# Designing a minibinder against a bacterial response regulator

The target was a response regulator from an unclassified bacterium, possibly a single domain of it.

Target: MDGMKVLIVEDEGALASLLVQALHNEGCEVALARDGIDCMNKVTGFGPDVIVMDIMMPKLDGIDTTRLIRRNHGYDSTVIVALSARTDSATKQEMLAAGADLFFDKPFVMSRLVEEIREAVATRAGFPWLRGKDR

Starting minibinder: HNMTIKEKEKELKKIKKELEKLIKKIEKVLEKHESTRLRFILNKAKYLRVRIVEGGVKEDVELMRKKYKELKLAGEILMKKQ

Here is the predicted structure of the unmutated complex.
């Protein structure tokens, strides 16, 4: 995933550090946002290919943040990975309806998260017409 | 660009029906063989269905048709690899 831009939206410092390091080890350019508001302030300037979005955040939560991101046509093809400590099907449906592409329950296996991000990026690359970021 | 509201509603309903068929077909394949790539396409198709339902005639019909065709092609290619 060399040169992929990943924005991590996570308020827990220990998990954020692990995510940053794992994605740096994959050759990604990584930025960190502490919450949904911080995410919205950073998303345009950073231009992420992938967003790792913790649903449970103070202020603007990950579901609402995802909805706001998807209202911008330029981010239709951005890969959004939802992380949640809440495992119920209603929460998963709501995040998918907001526009998340992948969903992981906490706790998760880091190598599985990285692999599914790699697969999603590869799928997007294999079907170039799915890459809306070109605007 | 001079589609009436009634024409837009009809075309969006048609796209929604075709999208629902694609979703069901992909779901059947995933029941037999889990695939992260095919699930990625499924989730994008489900989101497109939400956009059509919630946006209605405010959505760009040609854009919705283009996105549907793109997802159908990707989904069919991935399903054949199963």
């Amino acid at each position: 995933m060399d040169g992929m831009k990943v924005l991590i939206v996570e308020d827990e410092g220990a998990l954020a550090s692990l995510l940053v390091q794992a994605l740096h080890n994959e050759g990604c350019e990584v930025a960190l946002a502490r919450d949904g508001i911080d995410c919205m302030n950073k998303v345009t300037g950073f231009g992420p290919d992938v967003i790792v979005m913790d649903i449970m955040m103070p202020k603007l939560d990950g579901i609402d943040t995802t909805r706001l991101i998807r209202r911008n046509h330029g981010y239709d093809s951005t890969v959004i990975v939802a992380l949640s400590a809440r495992t119920d099907s209603a929460t998963k449906q709501e995040m998918l309806a907001a526009g998340a592409d992948l969903f992981f329950d906490k706790p998760f296996v880091m190598s599985r998260l990285v692999e599914e991000i790699r697969e999603a990026v590869a799928t997007r690359a294999g079907f170039p017409w799915l890459r809306g970021k070109d605007r | 660009h001079n589609m009436t509201i009634k024409e837009k509603e009809k075309e969006l309903k048609k796209i929604k029906k075709e999208l629902e068929k694609l979703i069901k077909k992909i779901e059947k394949v995933l029941e037999k063989h889990e695939s992260t790539r095919l699930r990625f396409i499924l989730n994008k198709a489900k989101y497109l269905r939400v956009r059509i339902v919630e946006g209605g005639v405010k959505e760009d019909v040609e854009l919705m048709r283009k996105k549907y065709k793109e997802l159908k092609l990707a989904g069919e290619i991935l399903m054949k690899k199963q």

All structures and binding effects described here were computed, and none was measured.

## 1. F40Y

The F40Y variant was predicted to engage the target far more strongly than the starting design did, and it became the running best. F40, on the binder's second helix, had packed against target V79, D101, A120 and T123. Tyrosine kept all but V79. Its hydroxyl may suit this partly polar patch, but the contacts alone did not explain so large a gain.

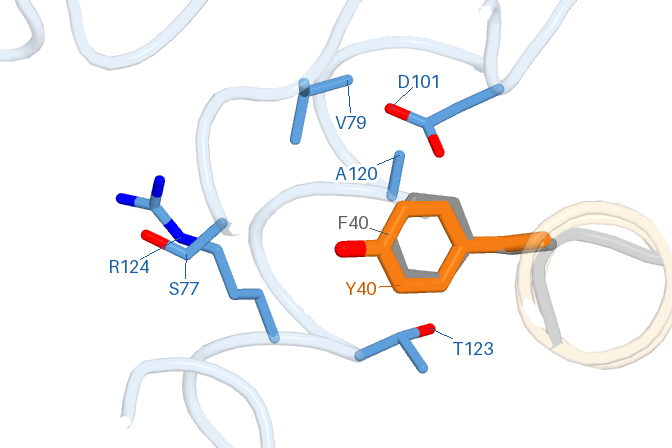
F40Y near target V79, D101, A120 and T123, with the old side chain gray, the new one orange and target residues blue. The close-ups each come from a single predicted structure, whose polar contacts are dashed; only those that persist from model to model count as bonds in the text.

## 2. R37H, N43Y, K44R

The set R37H, N43Y and K44R was computed to underperform the running best by a wide margin and was dropped. All three lay on helix 2, where R37 had formed a salt bridge with target E119, N43 had hydrogen-bonded to the backbone of target D101, and K44 had paired with that aspartate's carboxylate. The variant could not be placed reliably. Disturbing these polar anchors was a plausible cause, though no single change could be blamed.

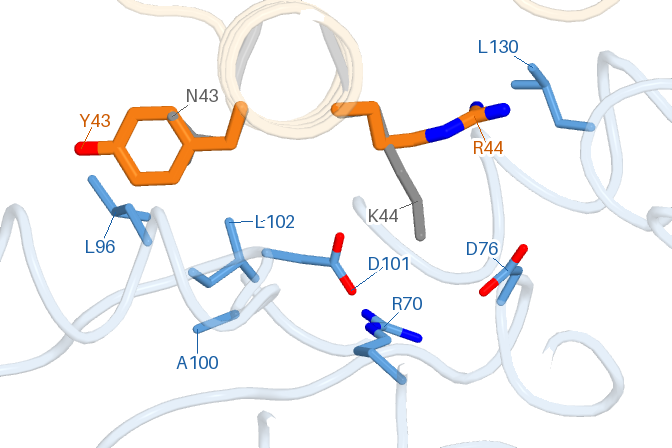
N43Y and K44R, laid onto the earlier pose, near target R70, D76, L96 and D101.

## 3. K44L, V50Y, L71V

Against the running best, K44L with V50Y and L71V came out far worse in the prediction and was discarded. No dependable pose emerged. Leucine could replace neither K44's salt bridge to target D101 nor its hydrogen bond to the target D76 backbone. Tyrosine may also have been too bulky where V50 had rested on target A97. L71, on helix 3, had only grazed target L130.

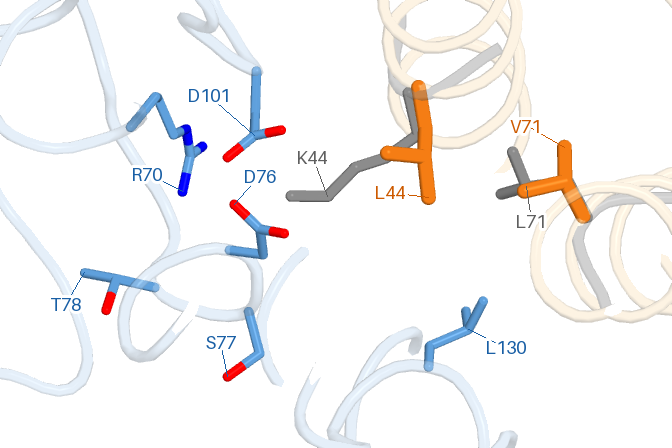
K44L and L71V, laid onto the earlier pose, near target D76, D101 and L130.

## 4. I41T, K66Q, K67Y

With I41T, K66Q and K67Y, the binder ended up with about the same predicted binding, so the running best stood. On helix 3, Y67 traded lysine's salt bridge to target D76 for a hydrogen bond and packed against D76 and W129. Q66 also reached target W129, with a hydrogen bond. However, T41 only brushed target T123, where isoleucine had packed, and binder L78 left target F127. Gains and losses may have cancelled.

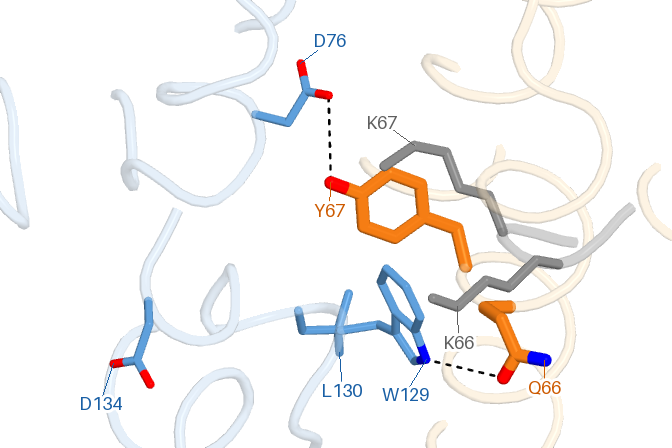
K67Y and K66Q near target D76, W129 and L130.

## 5. K66Q

The K66Q variant was expected to engage the target about as strongly as the running best did, and it was not kept. Neither lysine nor glutamine held a steady contact, so the bond to target W129 seen in variant 4 apparently depended on its surroundings. Binder E70 picked up target L130, with no evident benefit.

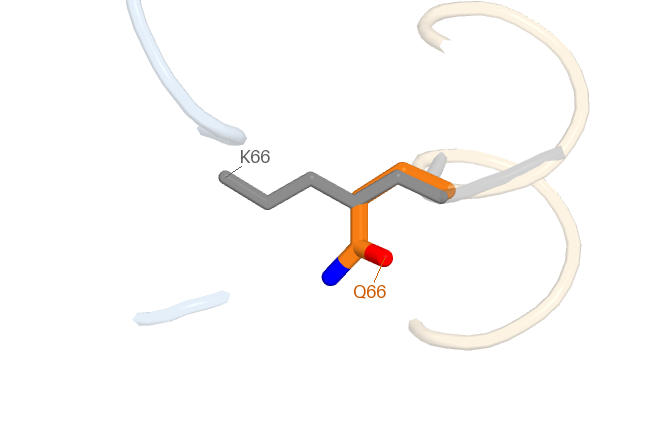
K66Q, with no target residue close enough to be drawn.

## 6. R51Y

R51Y fell far short of the running best in the calculation and was set aside. R51, on helix 2, had formed a salt bridge with target D76, whereas tyrosine made no lasting contact. Because this change came alone, it argued directly that the long, positively charged side chain mattered at this acidic loop residue.

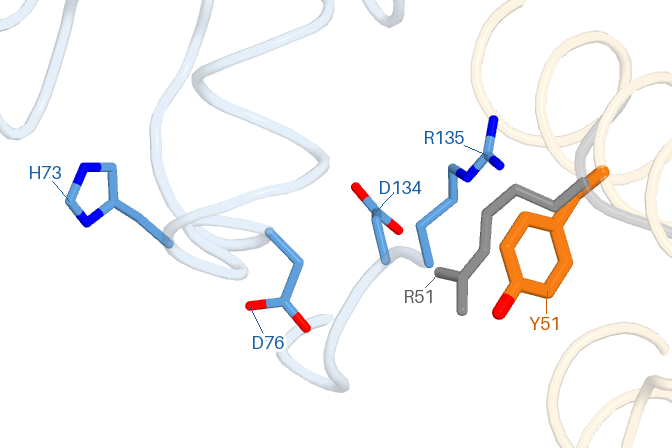
R51Y near target H73, D76 and R135.

## 7. Y47F, K67Y, L71Y

Compared with the running best, Y47F with K67Y and L71Y was predicted to bind better, and all three were carried forward. F47 covered the same target residues as tyrosine had, R70, A97, A98 and G99, so the hydroxyl seemed dispensable. Y67 again replaced the salt bridge to target D76 with a hydrogen bond and packing, and Y71 settled against target L130, which leucine had hardly reached. Binder R51 also gained a hydrogen bond to the target R70 backbone, and binder L63 packed on target H73. Larger rings on helix 3 may have filled the interface better, but the credit could not be divided.

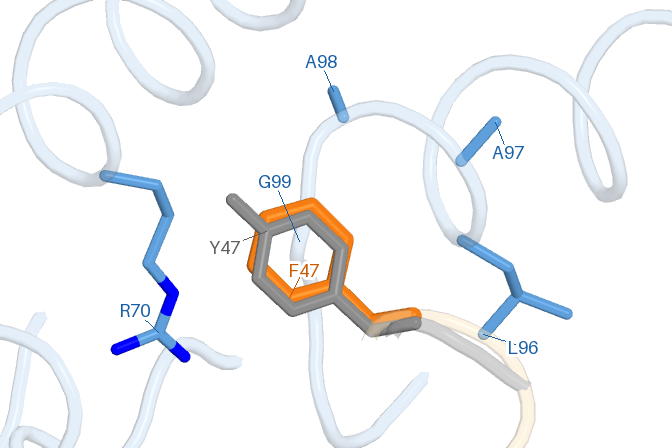
Y47F near target R70, A97, A98 and G99.

## 8. R39K, M64I, K66Q

As for R39K, M64I and K66Q, modelled binding stayed about where it was, and the set was not adopted. K39 just reached target E116, while I64 and Q66 gave up faint contacts with target H73 and W129, respectively. Binder E34 gained a salt bridge to target R112, and binder K44 packed on target D101. These mostly peripheral shifts apparently added up to little.

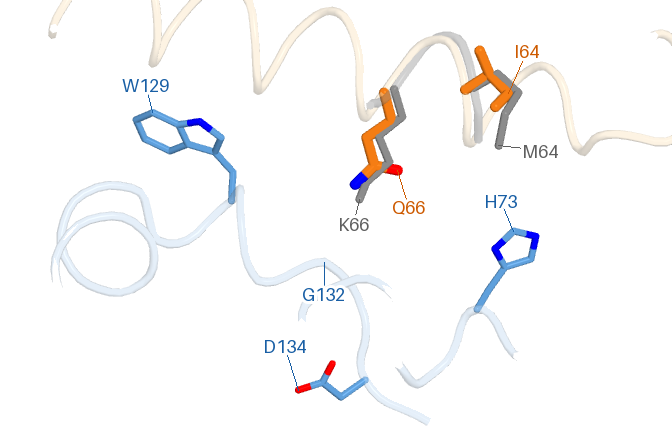
K66Q and M64I near target H73, W129 and G132.

## 9. F47L, R51A, E70R, A74Q

The variant carrying F47L, R51A, E70R and A74Q was predicted to engage the target far less strongly than the running best did, and it was dropped. Its position on the target was uncertain. Alanine removed the side chain that had bonded to target R70, H73 and D76, echoing variant 6, and leucine removed the flat ring at position 47. On helix 3, binder E70 and A74 had packed on target W129 and F127, where larger residues might not fit. Any of these could have contributed.

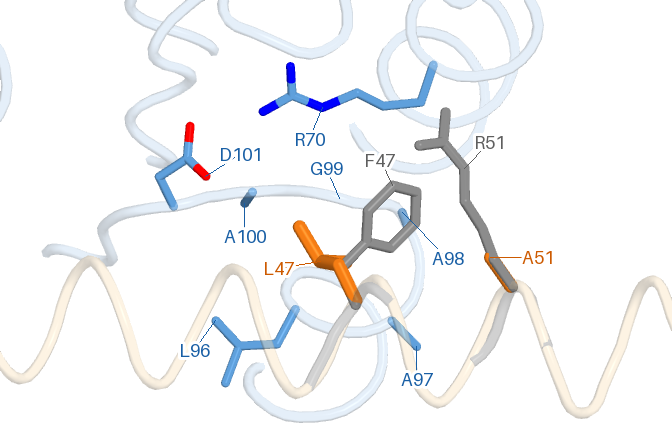
F47L and R51A, laid onto the earlier pose, near target R70, A97, A98 and G99.

## 10. R39K, E59A, L73I, I77Q

The set R39K, E59A, L73I and I77Q outperformed the running best in the prediction and replaced it. K39 came within slight reach of target D101 and E116, a reasonable setting for a positive charge. The loop residue A59 lost a marginal touch on target H73, I73 lost leucine's packing on target W129, and Q77 stayed against target F127. Elsewhere, binder K44 packed on target D101 and binder E70 on target L130. Similar gains had appeared in neutral variants, so the contacts offered no clear explanation.

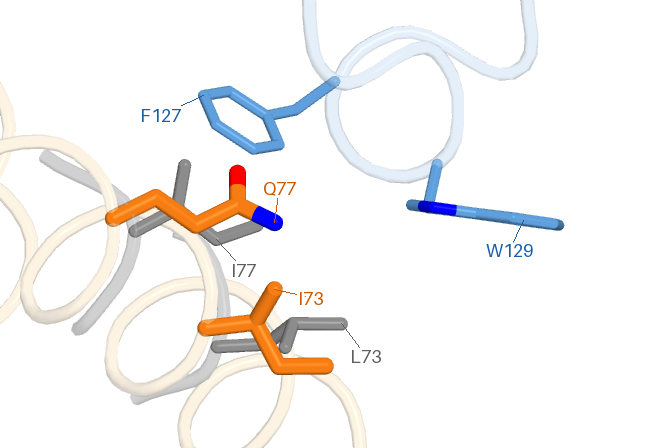
I77Q and L73I near target F127 and W129.

## 11. K66Q

Relative to the new running best, K66Q was computed to be about equivalent, and lysine stayed. K66 had only skimmed target W129, and glutamine held no steady contact. As in variant 5, this change did little by itself.

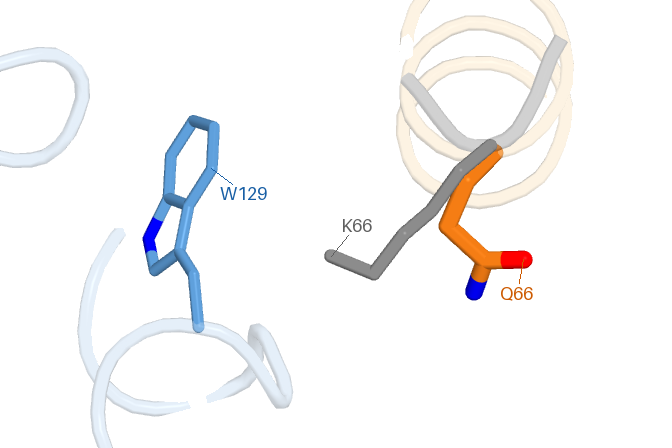
K66Q near target W129.

## 12. Y67R

With Y67R, the binder ended up with weaker predicted binding, and tyrosine was retained. Arginine still packed on target D76 and formed a salt bridge in place of tyrosine's hydrogen bond, while binder E70 lost its packing on target L130. Charge pairing was evidently no guarantee of improvement. The rigid phenol may have supported this part of the interface better than a flexible cation did.

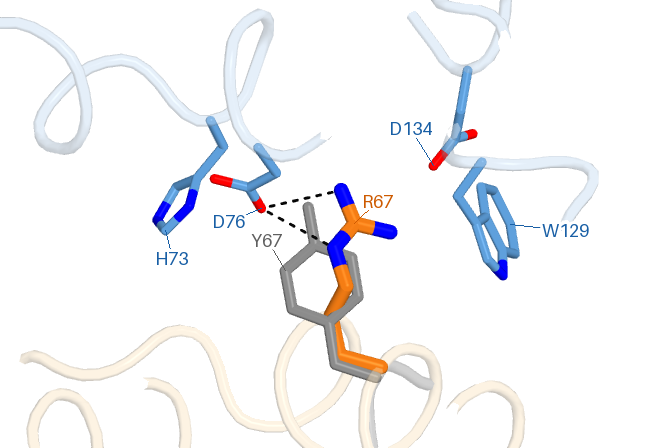
Y67R near target H73, D76 and W129.

## 13. N43M, F47T, R51W, A74Y

The N43M, F47T, R51W and A74Y variant was expected to engage the target far more weakly than the running best did, and it was discarded. The model found no trustworthy pose. Methionine lacked the amide that had bonded to the target D101 backbone, threonine was probably too small to cover target A97 through G99, and tryptophan had no charge to offer target D76. Tyrosine added bulk where alanine had met target F127. These effects could not be separated.

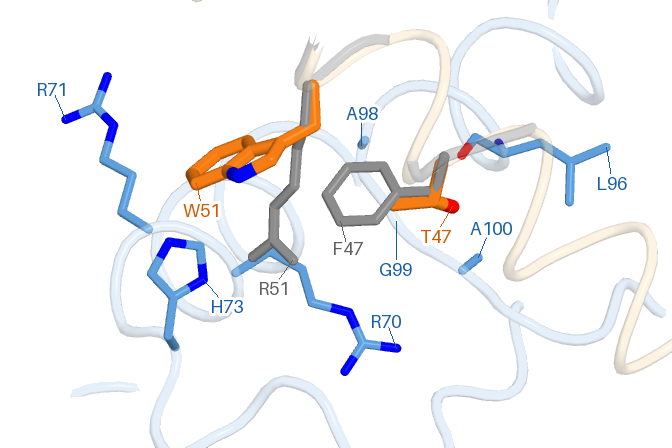
R51W and F47T, laid onto the earlier pose, near target R70, H73, A98 and G99.

## 14. K39E, F47L, Y67F

The set K39E, F47L and Y67F was computed to trail the running best badly and was not kept. Its binding mode was unresolved. E39 put a negative charge where lysine had approached target D101 and E116, and F67 lacked the hydroxyl that had bonded to target D76. Every variant without an aromatic ring at binder position 47 had now fared poorly, although always alongside other changes.

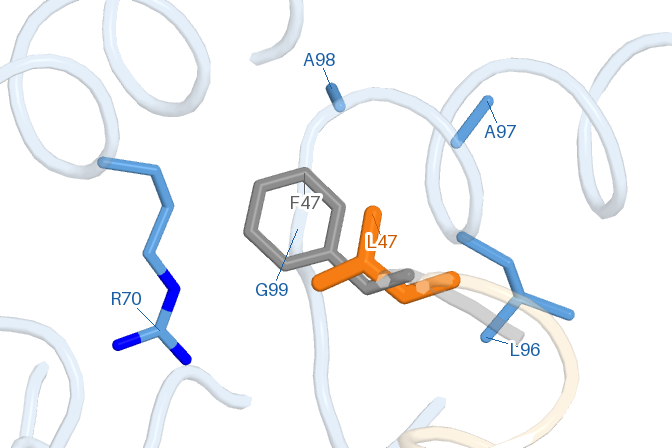
F47L near target R70, L96, A97, A98 and G99.

## 15. T36R, Y40F, F47Y, Y67R

Against the running best, T36R with Y40F, F47Y and Y67R came out far worse in the prediction and was dropped. R36 kept threonine's packing and added salt bridges to target E115 and E116, R67 paired with target D76, F40 regained target V79, and Y47 preserved the ring's contacts. However, binder R37 lost packing on target E119, and binder E70 on target L130. Reversing variant 1's change and repeating variant 12's probably outweighed any benefit from R36.

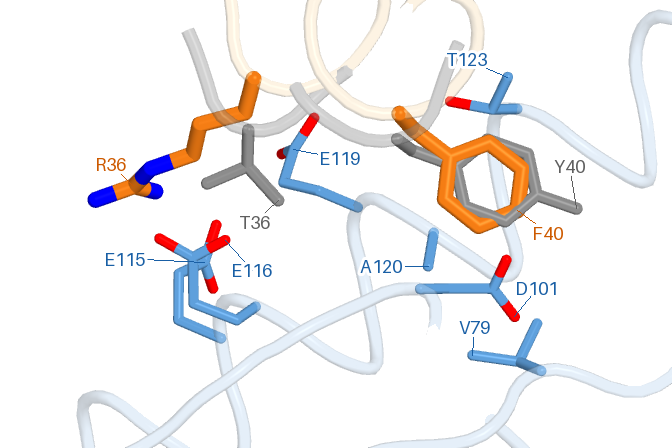
Y40F and T36R near target V79, D101, E115, E116 and E119.

## 16. I41T, M64I, K66Q

As for I41T, M64I and K66Q, the binder ended up with better predicted binding, and this became the running best. T41 only brushed target T123 and F127, I64 lost a faint contact with target H73, and Q66 packed on target W129. Among unchanged binder residues, Y40 gained target F127, and L63 and Y67 gained target W129, though E70 lost packing on target L130. Each change had appeared in a neutral variant before, suggesting that this combination, in this background, let the target's aromatic side chains settle closer.

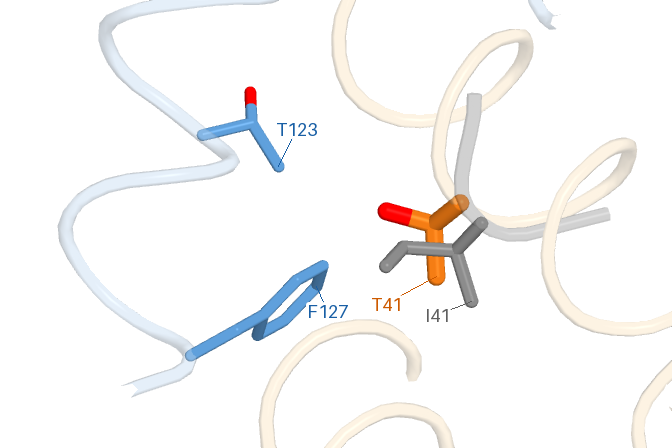
I41T near target T123 and F127.

## 17. Y40F, T41I, L63I

The Y40F, T41I and L63I variant was predicted to engage the target less strongly than the running best did, and it was not adopted. F40 gained target V79 and L130 but lost R124 and F127. I41 packed on target T123 again, while I63 only grazed target H73 and W129, which leucine had packed against. Binder Y71 shifted from target F127 to L130, and binder Y67 lost L130. A looser hold on the target's aromatic residues was a plausible cause, though the changes were not separated.

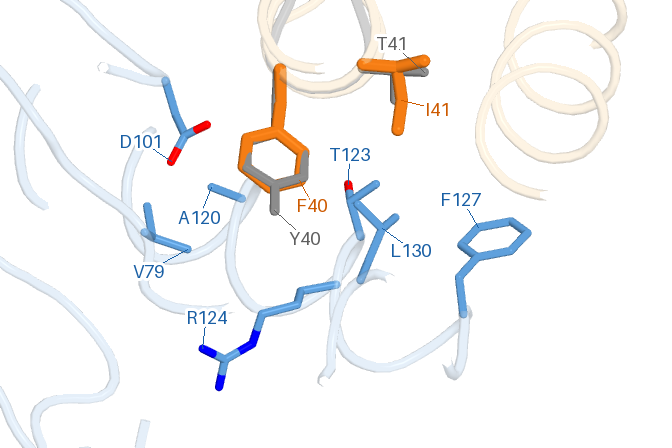
Y40F and T41I near target V79, T123, R124, F127 and L130.

## The best design

Variant 16 was the overall best, with a confidently modelled interface and far better predicted binding than the start. It carried R39K, F40Y, I41T, Y47F, E59A, M64I, K66Q, K67Y, L71Y, L73I and I77Q.

Final sequence: HNMTIKEKEKELKKIKKELEKLIKKIEKVLEKHESTRLKYTLNKAKFLRVRIVEGGVKADVELIRQYYKEYKIAGEQLMKKQ

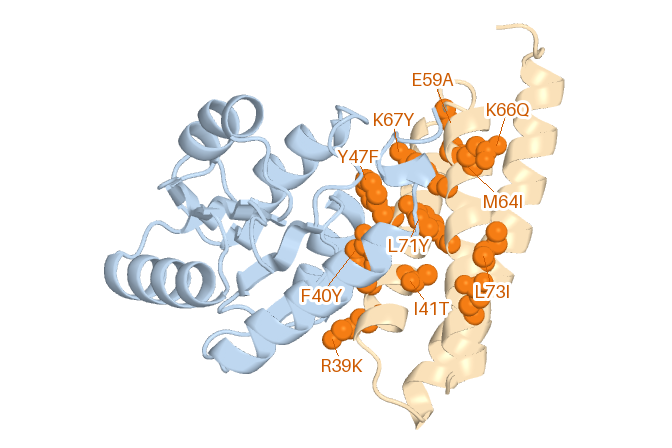
The whole final complex, with the target pale blue, the binder pale orange and side chains that differ from the start as orange spheres.

## What this target wants

On the binder's helix 2, the predictions favored tyrosine at 40, against target D101, A120, T123, R124 and F127, and arginine at 51, reaching target R70, H73 and D76. Single changes supported both. Combined changes pointed to an aromatic ring at 47 over target A97 through G99, and to keeping N43 and K44 at target D101. Binder E34, R37 and K39 supplied complementary charges for target R112, E119 and E116, respectively, though none was tested alone.

On helix 3, the predictions favored tyrosine over arginine at 67, where it hydrogen-bonded to target D76 and packed on W129 and L130. Binder L63, Q66, E70, Y71 and a small A74 completed the surface against the target stretch from F127 to L130.

The predictions disfavored replacing binder R51, returning Y40 to phenylalanine and, less certainly, losing the ring at 47 or the polar side chains at 43 and 44. They also gave no reason to add salt bridges at the expense of a well-packed tyrosine.